The target is an anti-sigma factor antagonist from Bacillales: MADINQIDDIVVVTLAGELDNLQANRIRSTISSSIFTGKVRGIIWDLSRLGFMDSAGIGLILGRMRDLAPYNGETFIINPSPTMEKIFNFSGLGSNIRHGSVESVIGEIGGVLYEK

The starting antibody Fv, with VH and VL each numbered sequentially: VH: DVQLQESGPSLVKPSQTLSLTCSVTGDSITDDIWSWIRKFPGNRLEYMGYVFDERMIKYNPSLKSRISITRDTSKNQYYLDLNSVTTEDTATYYCANGPLSYWGQGTLVTVSA VL: DIVLTQSPATLSVTPGNSVSLSCRASQSVSNKLHWYQQKSHESPRLLIKYATTLESGIPSRFSGSGSGTDFTLSINSVETEDFGMYFCQQNSGGSITFGGGTKLEIK

Predicted complex (target, then binder):
Amino acid sequence: MADINQIDDIVVVTLAGELDNLQANRIRSTISSSIFTGKVRGIIWDLSRLGFMDSAGIGLILGRMRDLAPYNGETFIINPSPTMEKIFNFSGLGSNIRHGSVESVIGEIGGVLYEK
Amino acid sequence: DVQLQESGPSLVKPSQTLSLTCSVTGDSITDDIWSWIRKFPGNRLEYMGYVFDERMIKYNPSLKSRISITRDTSKNQYYLDLNSVTTEDTATYYCANGPLSYWGQGTLVTVSA
Amino acid sequence: DIVLTQSPATLSVTPGNSVSLSCRASQSVSNKLHWYQQKSHESPRLLIKYATTLESGIPSRFSGSGSGTDFTLSINSVETEDFGMYFCQQNSGGSITFGGGTKLEIK
């Protein structure tokens, strides 16, 4: 189950339960479209309620992070389970992990005017 | 105190499958990442891939069509299968934990007719 | 993939002198760079993790510095047990690659 909300220029993706291929493809399409408008300066992946993510889910996060790079966008992963934290650390995402609230992480994201 | 030990054949013929076992002691293999790495003659290291569980496995793209990494939690072992080997697969094969901080002693596998 | 270029390929040193080994990445790896030592007939041994953090049990004469694309492993007052191969390794961006190595040998 996945919920995508945009708060100003920040996209918050809330994942719960398990992430299947249909949801992963929808998330990929929606977020990529938003990034390419040039109006997104950050993505927050809220994993507080996520039970399981497979290797395709890791690829989803890494791919959107690469999509953000030309726009100097930031990526954060909130409250992964201890098991998922090991996998994120191994995947080079350890510095993107936060334990806390969406609101506090929004405060960390720098502002950049997305002009074309 | 985690220890890893590779085992398997030291000689494999071309076109066969190279199969290795990593035996882990000192900790359970459940809920962690377990890797295979190889070192070619000439000291080039190549990361081959890892297994976490049946749904979280990642392979080096250069090996993707030939490699399989699996585990058996009841034996506390994980495995490497490399299909259709050639002489270019001659290397020392290492198993290692996720952070690559604990390594096995390595096993030399020679692929030769 | 991210290519790690180590230099020099071979470094000759008299024990007691200090050395620095270079690793350059083809693109930024932030601090996701690690250093290993491998002596003859041994497996690799982790020395430095995350560019600067000394692994437990490693002598303090080893140190790491750098970030982004340029990294250095320093050995202060080289001892005879330090001779061997040194490799850098990165785990940034969901990939893992190793450098080609630097051989540290007695002068």

All structures and binding changes described here are computational predictions, not experimental observations.

## Design 1: VH R55F/VL G94H

VH R55, in CDR-H2, packed against target F52, while VL G94, in CDR-L3, shared a backbone hydrogen bond with target S91. In the prediction, R55F/G94H appeared to compromise binding severely. The complex could not be modelled confidently, leaving the cause unclear, and both edits were dropped.

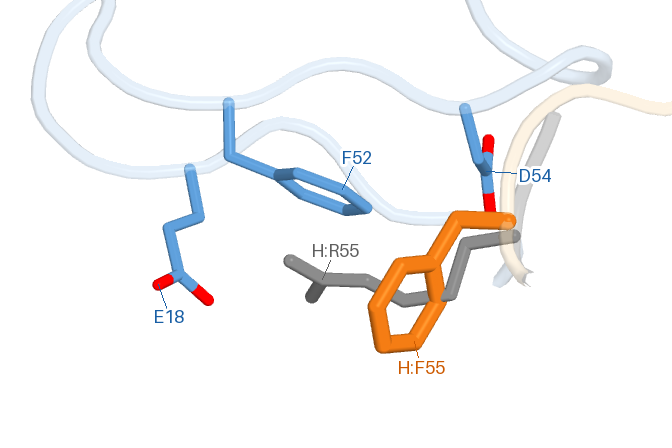
VH R55F near target E18, F52 and D54, with the old side chain gray, the new one orange and target residues blue. In every panel, a dashed line is a polar contact in that particular model; the text goes by what most predictions agree on, which may be fewer bonds.

## Design 2: VH D53T/S101A

Neither D53 in CDR-H2 nor S101 in CDR-H3 touched the target consistently. The D53T/S101A pair boosted predicted affinity and was carried into the parent sequence. The new residues also lacked steady contacts, but VH I33, Y50 and M56 gained packing against target K86, I87 and M53, respectively. The benefit may have come indirectly, from how the loops settled.

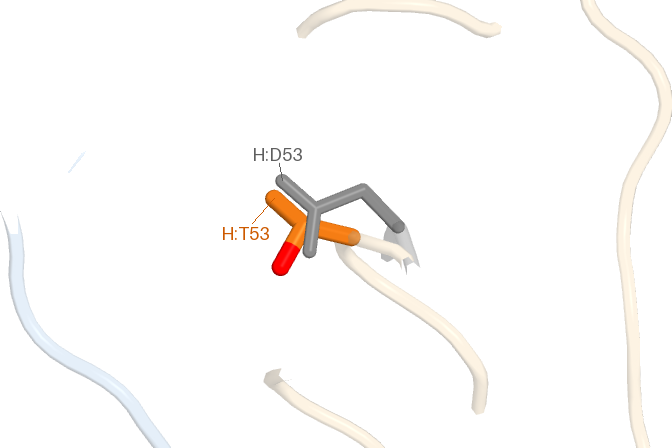
VH D53T, with no target residue close enough to be drawn.

## Design 3: VL G94T

This edit replaced the glycine whose backbone bonded to target S91. With G94T, the complex was expected to form less readily, so glycine stayed. Threonine packed against target L62, but the backbone bond disappeared, as did a hydrogen bond from VL K32 to target S95. The new packing apparently could not repay those losses.

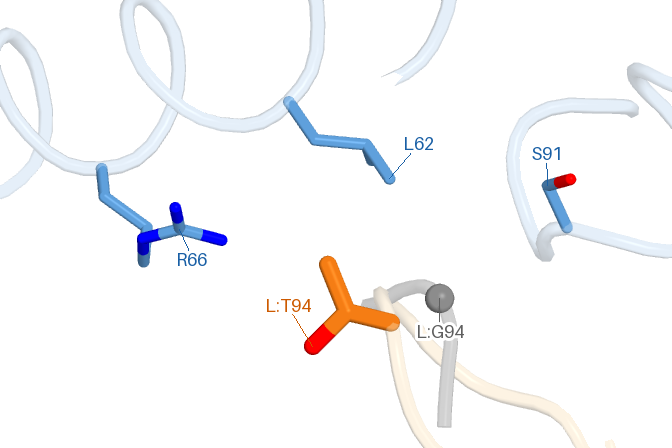
VL G94T beside target L62, R66 and S91.

## Design 4: VL K32N

K32, in CDR-L1, lay against target G92 and hydrogen-bonded to target S95. The model predicted improved binding for K32N, which joined the parent sequence. Asparagine gave up the S95 bond but kept the packing and bonded to the backbone of G92. Its short amide probably suited this loop, where glycine leaves the main chain accessible.

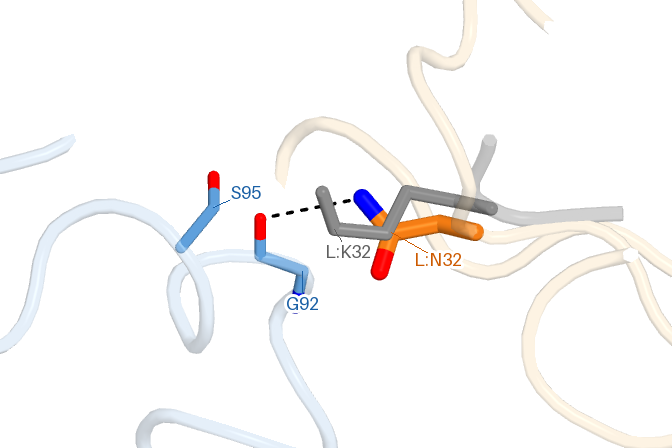
VL K32N beside target G92 and S95.

## Design 5: VH I57L/VL N32T

VH I57, in CDR-H2, only grazed target S55, whereas VL N32 packed against and bonded to target G92. With I57L/N32T present, the binder's predicted hold loosened, and neither edit was kept. L57 made a backbone hydrogen bond to target S55, but T32 hardly reached G92. VL N91 also lost its bond to the target N89 backbone, and VH L100 its packing on target F90. Losing the asparagine is a plausible cause, though it was not tested alone.

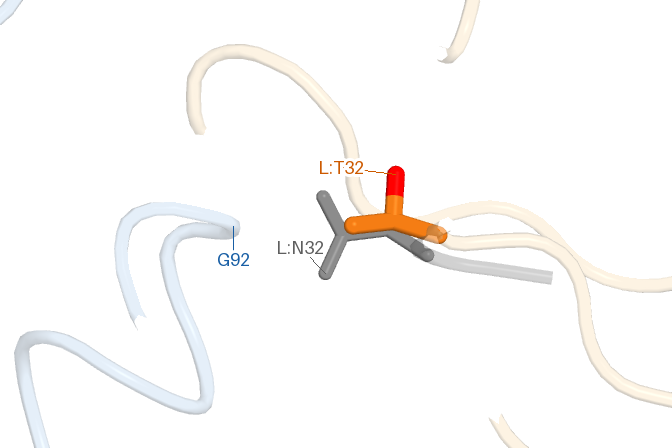
VL N32T beside target G92.

## Design 6: VH F52W/VL G93Q

VH F52, in CDR-H2, rested on target T83 and I87, and VL G93, in CDR-L3, brushed target L62, R66 and S91. The binder with F52W/G93Q was predicted to underperform the parent sequence and was set aside. Tryptophan kept the packing and added target M84, while glutamine made only glancing contact. These contacts do not explain the decline.

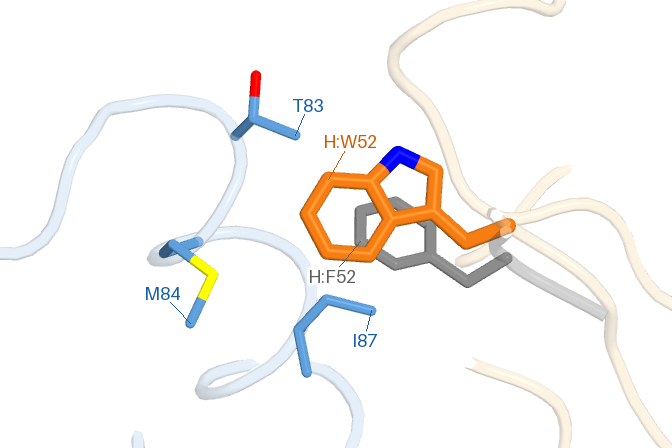
VH F52W against target T83, M84 and I87.

## Design 7: VH S35R

S35, in CDR-H1, made faint contact with target F90. According to the model, S35R appeared to compromise binding heavily, and serine was retained. No reliable binding arrangement emerged. A long, charged side chain may be hard to accommodate so close to the hydrophobic packing around F90.

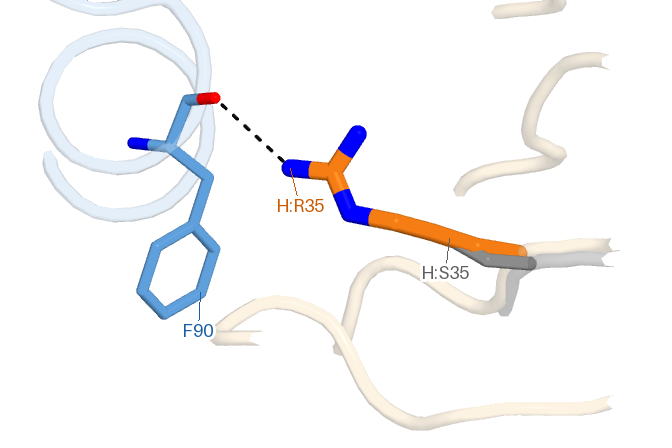
VH S35R near target F90.

## Design 8: VL S92R/G93V

In CDR-L3, S92 lightly touched target S91 and G92, and G93 skimmed target L62, R66 and S91. The S92R/G93V edits compromised predicted affinity and were discarded. Arginine merely grazed S91, and valine had no steady contact. Both likely added bulk to the loop without finding a useful partner.

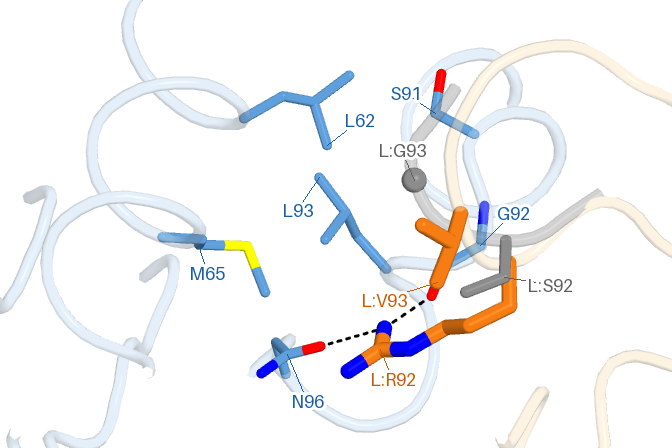
VL S92R/G93V near target L62, M65, S91 and G92.

## Design 9: VL G93D/G94D

Of these neighboring glycines, G93 had only light contacts and G94 held the backbone bond to target S91. With G93D/G94D, the complex was predicted to form about as readily as before, so the parent sequence stood. D93 formed a salt bridge with target R66, D94 packed against target L62 and S91, and both bonded to the S91 backbone. The cost of pulling adjacent carboxylates out of water may have offset the gains. Unlike G94T, this design preserved the backbone bond at VL 94.

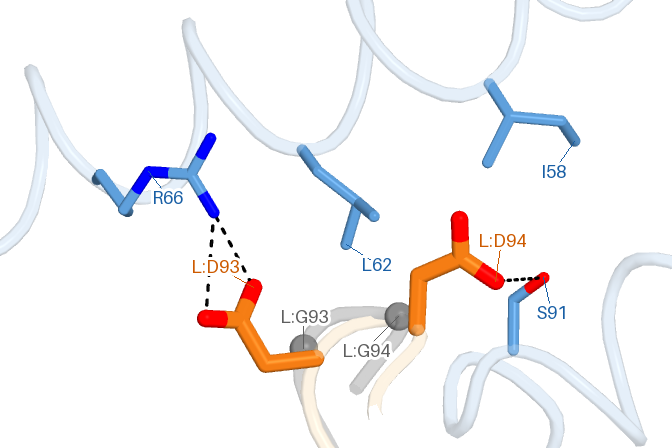
VL G93D/G94D among target I58, L62, R66 and S91.

## Design 10: VH D32I/F52L

D32, in CDR-H1, just reached target K86, and F52 covered target T83 and I87. The computed result for D32I/F52L was greatly impaired binding, and the pair was dropped. I32 had no steady contact, L52 retained only I87, and VH L100 came away from target F90. Leucine may have been too small to cover this stretch of helix, although removing an acid near K86 could also have contributed.

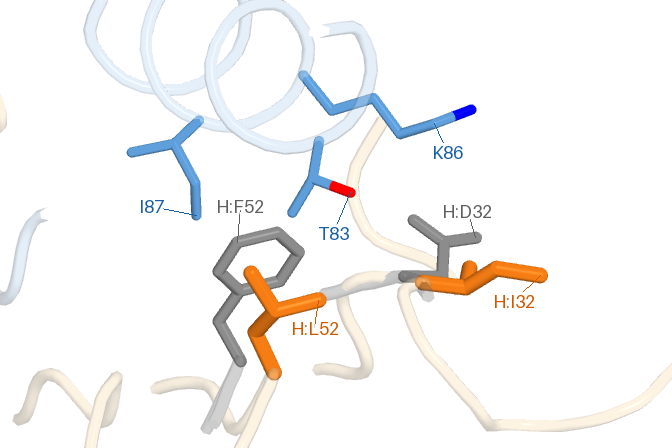
VH D32I/F52L near target T83, K86 and I87.

## Design 11: VH D31G/VL I96V

VH D31, in CDR-H1, bonded to target K86 through its backbone, and VL I96, in CDR-L3, packed against target F90. With D31G/I96V present, the binder's predicted grip held about steady, and the parent sequence was left unchanged. Both interactions survived, and VL G93 gained a backbone bond with target S91. This made chemical sense, since glycine can supply the same backbone bond and valine remains hydrophobic.

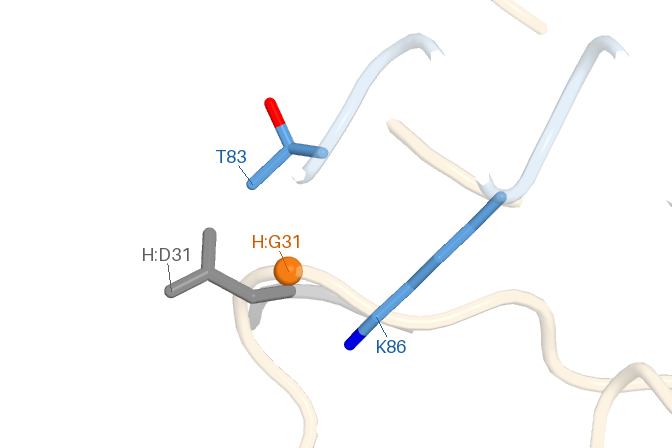
VH D31G near target T83 and K86.

## Design 12: VH K58G/VL G93M

VH K58, in CDR-H2, had no consistent target contact, while VL G93 sat lightly against target L62, R66 and S91. The binder with K58G/G93M was predicted to outbind the parent sequence and replaced it. M93 packed against target M65 and formed a backbone bond with target S91. G58 made no steady contact, but VH R55 gained a backbone hydrogen bond to target S55, while VH Y47 and L100 lost their packing on target F90.

Flexible, nonpolar methionine may have reached a patch that glutamine, valine and aspartate did not use. Glycine could also have let CDR-H2 adjust, so neither edit can take sole credit.

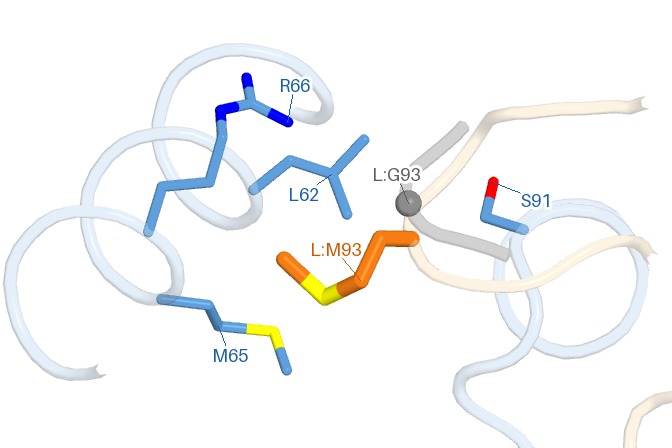
VL G93M among target L62, M65, R66 and S91.

## Design 13: VH D32E/Y50R

D32 was at the edge of contact with target K86, and Y50, in CDR-H2, packed against target I87 and F90. In the model, D32E/Y50R appeared to compromise binding, so neither edit advanced. E32 formed a salt bridge with K86, but R50 kept only F90, and VH I33 lost its packing on K86. The salt bridge probably could not compensate for poorer coverage of the helix.

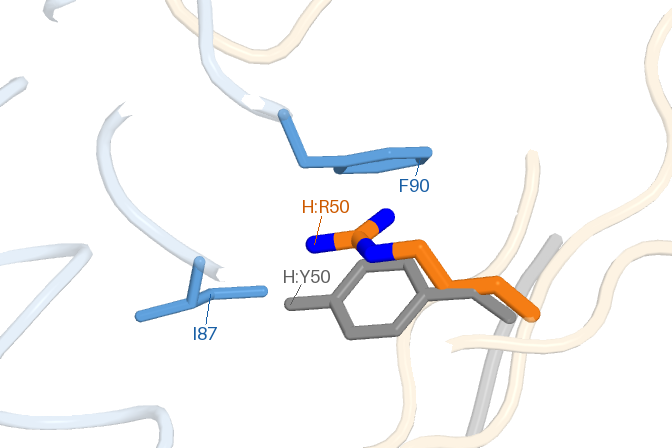
VH Y50R against target I87 and F90.

## Design 14: VH Y50G/R55L

Y50 covered target I87 and F90. R55 packed against target F52, formed a salt bridge with target D54 and bonded through its backbone to target S55. The Y50G/R55L pair lowered predicted affinity and was not kept. Glycine had no steady contact, and leucine preserved R55's interactions except the salt bridge. VH Y47 returned to target F90, but VH I33 and M56 lost target K86 and M53, respectively. The missing ring and the missing charge could each have mattered.

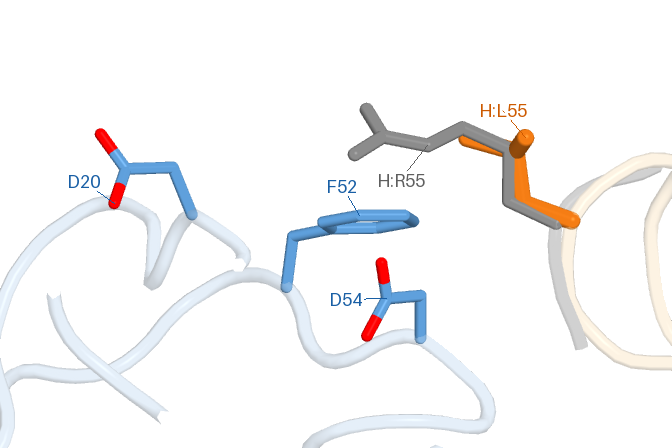
VH R55L near target D20, F52 and D54.

## Design 15: VH S35R/VL Y50F

VH S35 was close to target F90, and VL Y50, in CDR-L2, grazed target N89. With S35R/Y50F, the complex was expected to form far less readily, and both edits were dropped. R35 scarcely touched F90, and VL F50 had no steady contact. VH P99 gained packing on F90, but VH Y50 lost it, VH I33 left target K86, and VH R55 lost a bond to target S55. Since S35R also fared badly alone, arginine was the likelier cause.

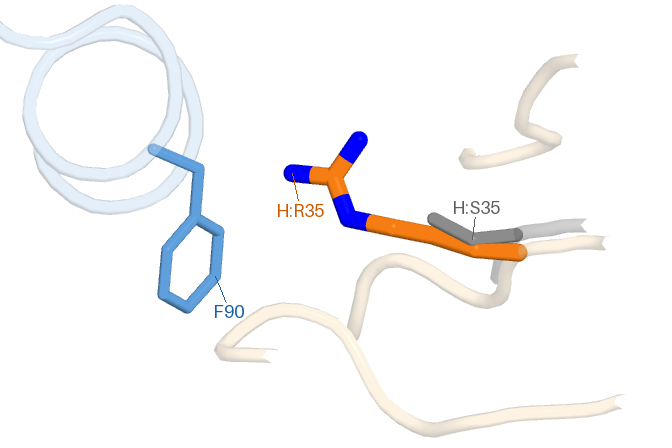
VH S35R beside target F90.

## What the target wants

Design 12 was the best overall, combining VH D53T/K58G/S101A with VL K32N/G93M. It had a confidently modelled interface and was predicted to bind far better than the starting antibody.

Its sequence: VH: DVQLQESGPSLVKPSQTLSLTCSVTGDSITDDIWSWIRKFPGNRLEYMGYVFTERMIGYNPSLKSRISITRDTSKNQYYLDLNSVTTEDTATYYCANGPLAYWGQGTLVTVSA VL: DIVLTQSPATLSVTPGNSVSLSCRASQSVSNNLHWYQQKSHESPRLLIKYATTLESGIPSRFSGSGSGTDFTLSINSVETEDFGMYFCQQNSMGSITFGGGTKLEIK

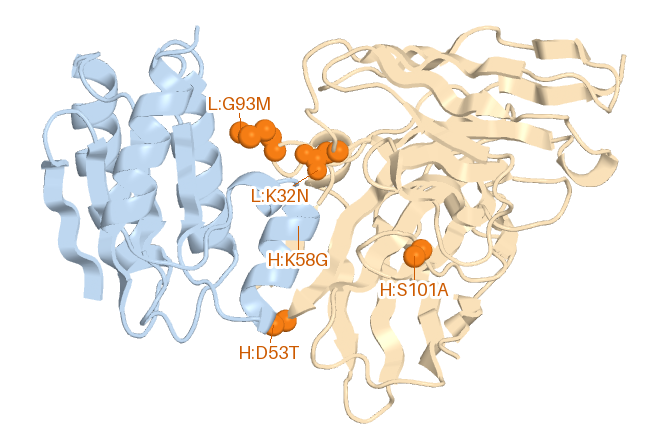
The final complex, with the target pale blue, the binder pale orange and side chains that differ from the start as orange spheres.

The predictions favor hydrophobic coverage of the target helix bearing T83, K86, I87 and F90. That came from VH I33, aromatic VH Y50 and F52, and VL I96, where valine also seemed acceptable. Alongside, VH M56 packed against target M53, D54, I58 and I87, and positively charged VH R55 paired with target D54.

They also favor backbone hydrogen bonding around target N89 to G92, through asparagines at VL 32 and 91 and the main chain at VL 93 and 94. Methionine at VL 93 added nonpolar contact with target M65. VH 31 and 57 contributed backbone bonds to target K86 and S55, respectively.

The predictions argue most strongly against arginine at VH 35. They also discourage threonine at VL 94 and, less certainly because those edits came in pairs, replacing VH Y50, F52, R55 or VL N32. New salt bridges to target R66 or K86 came with no net predicted gain, so preserving the existing packing and backbone bonds looks like the better priority.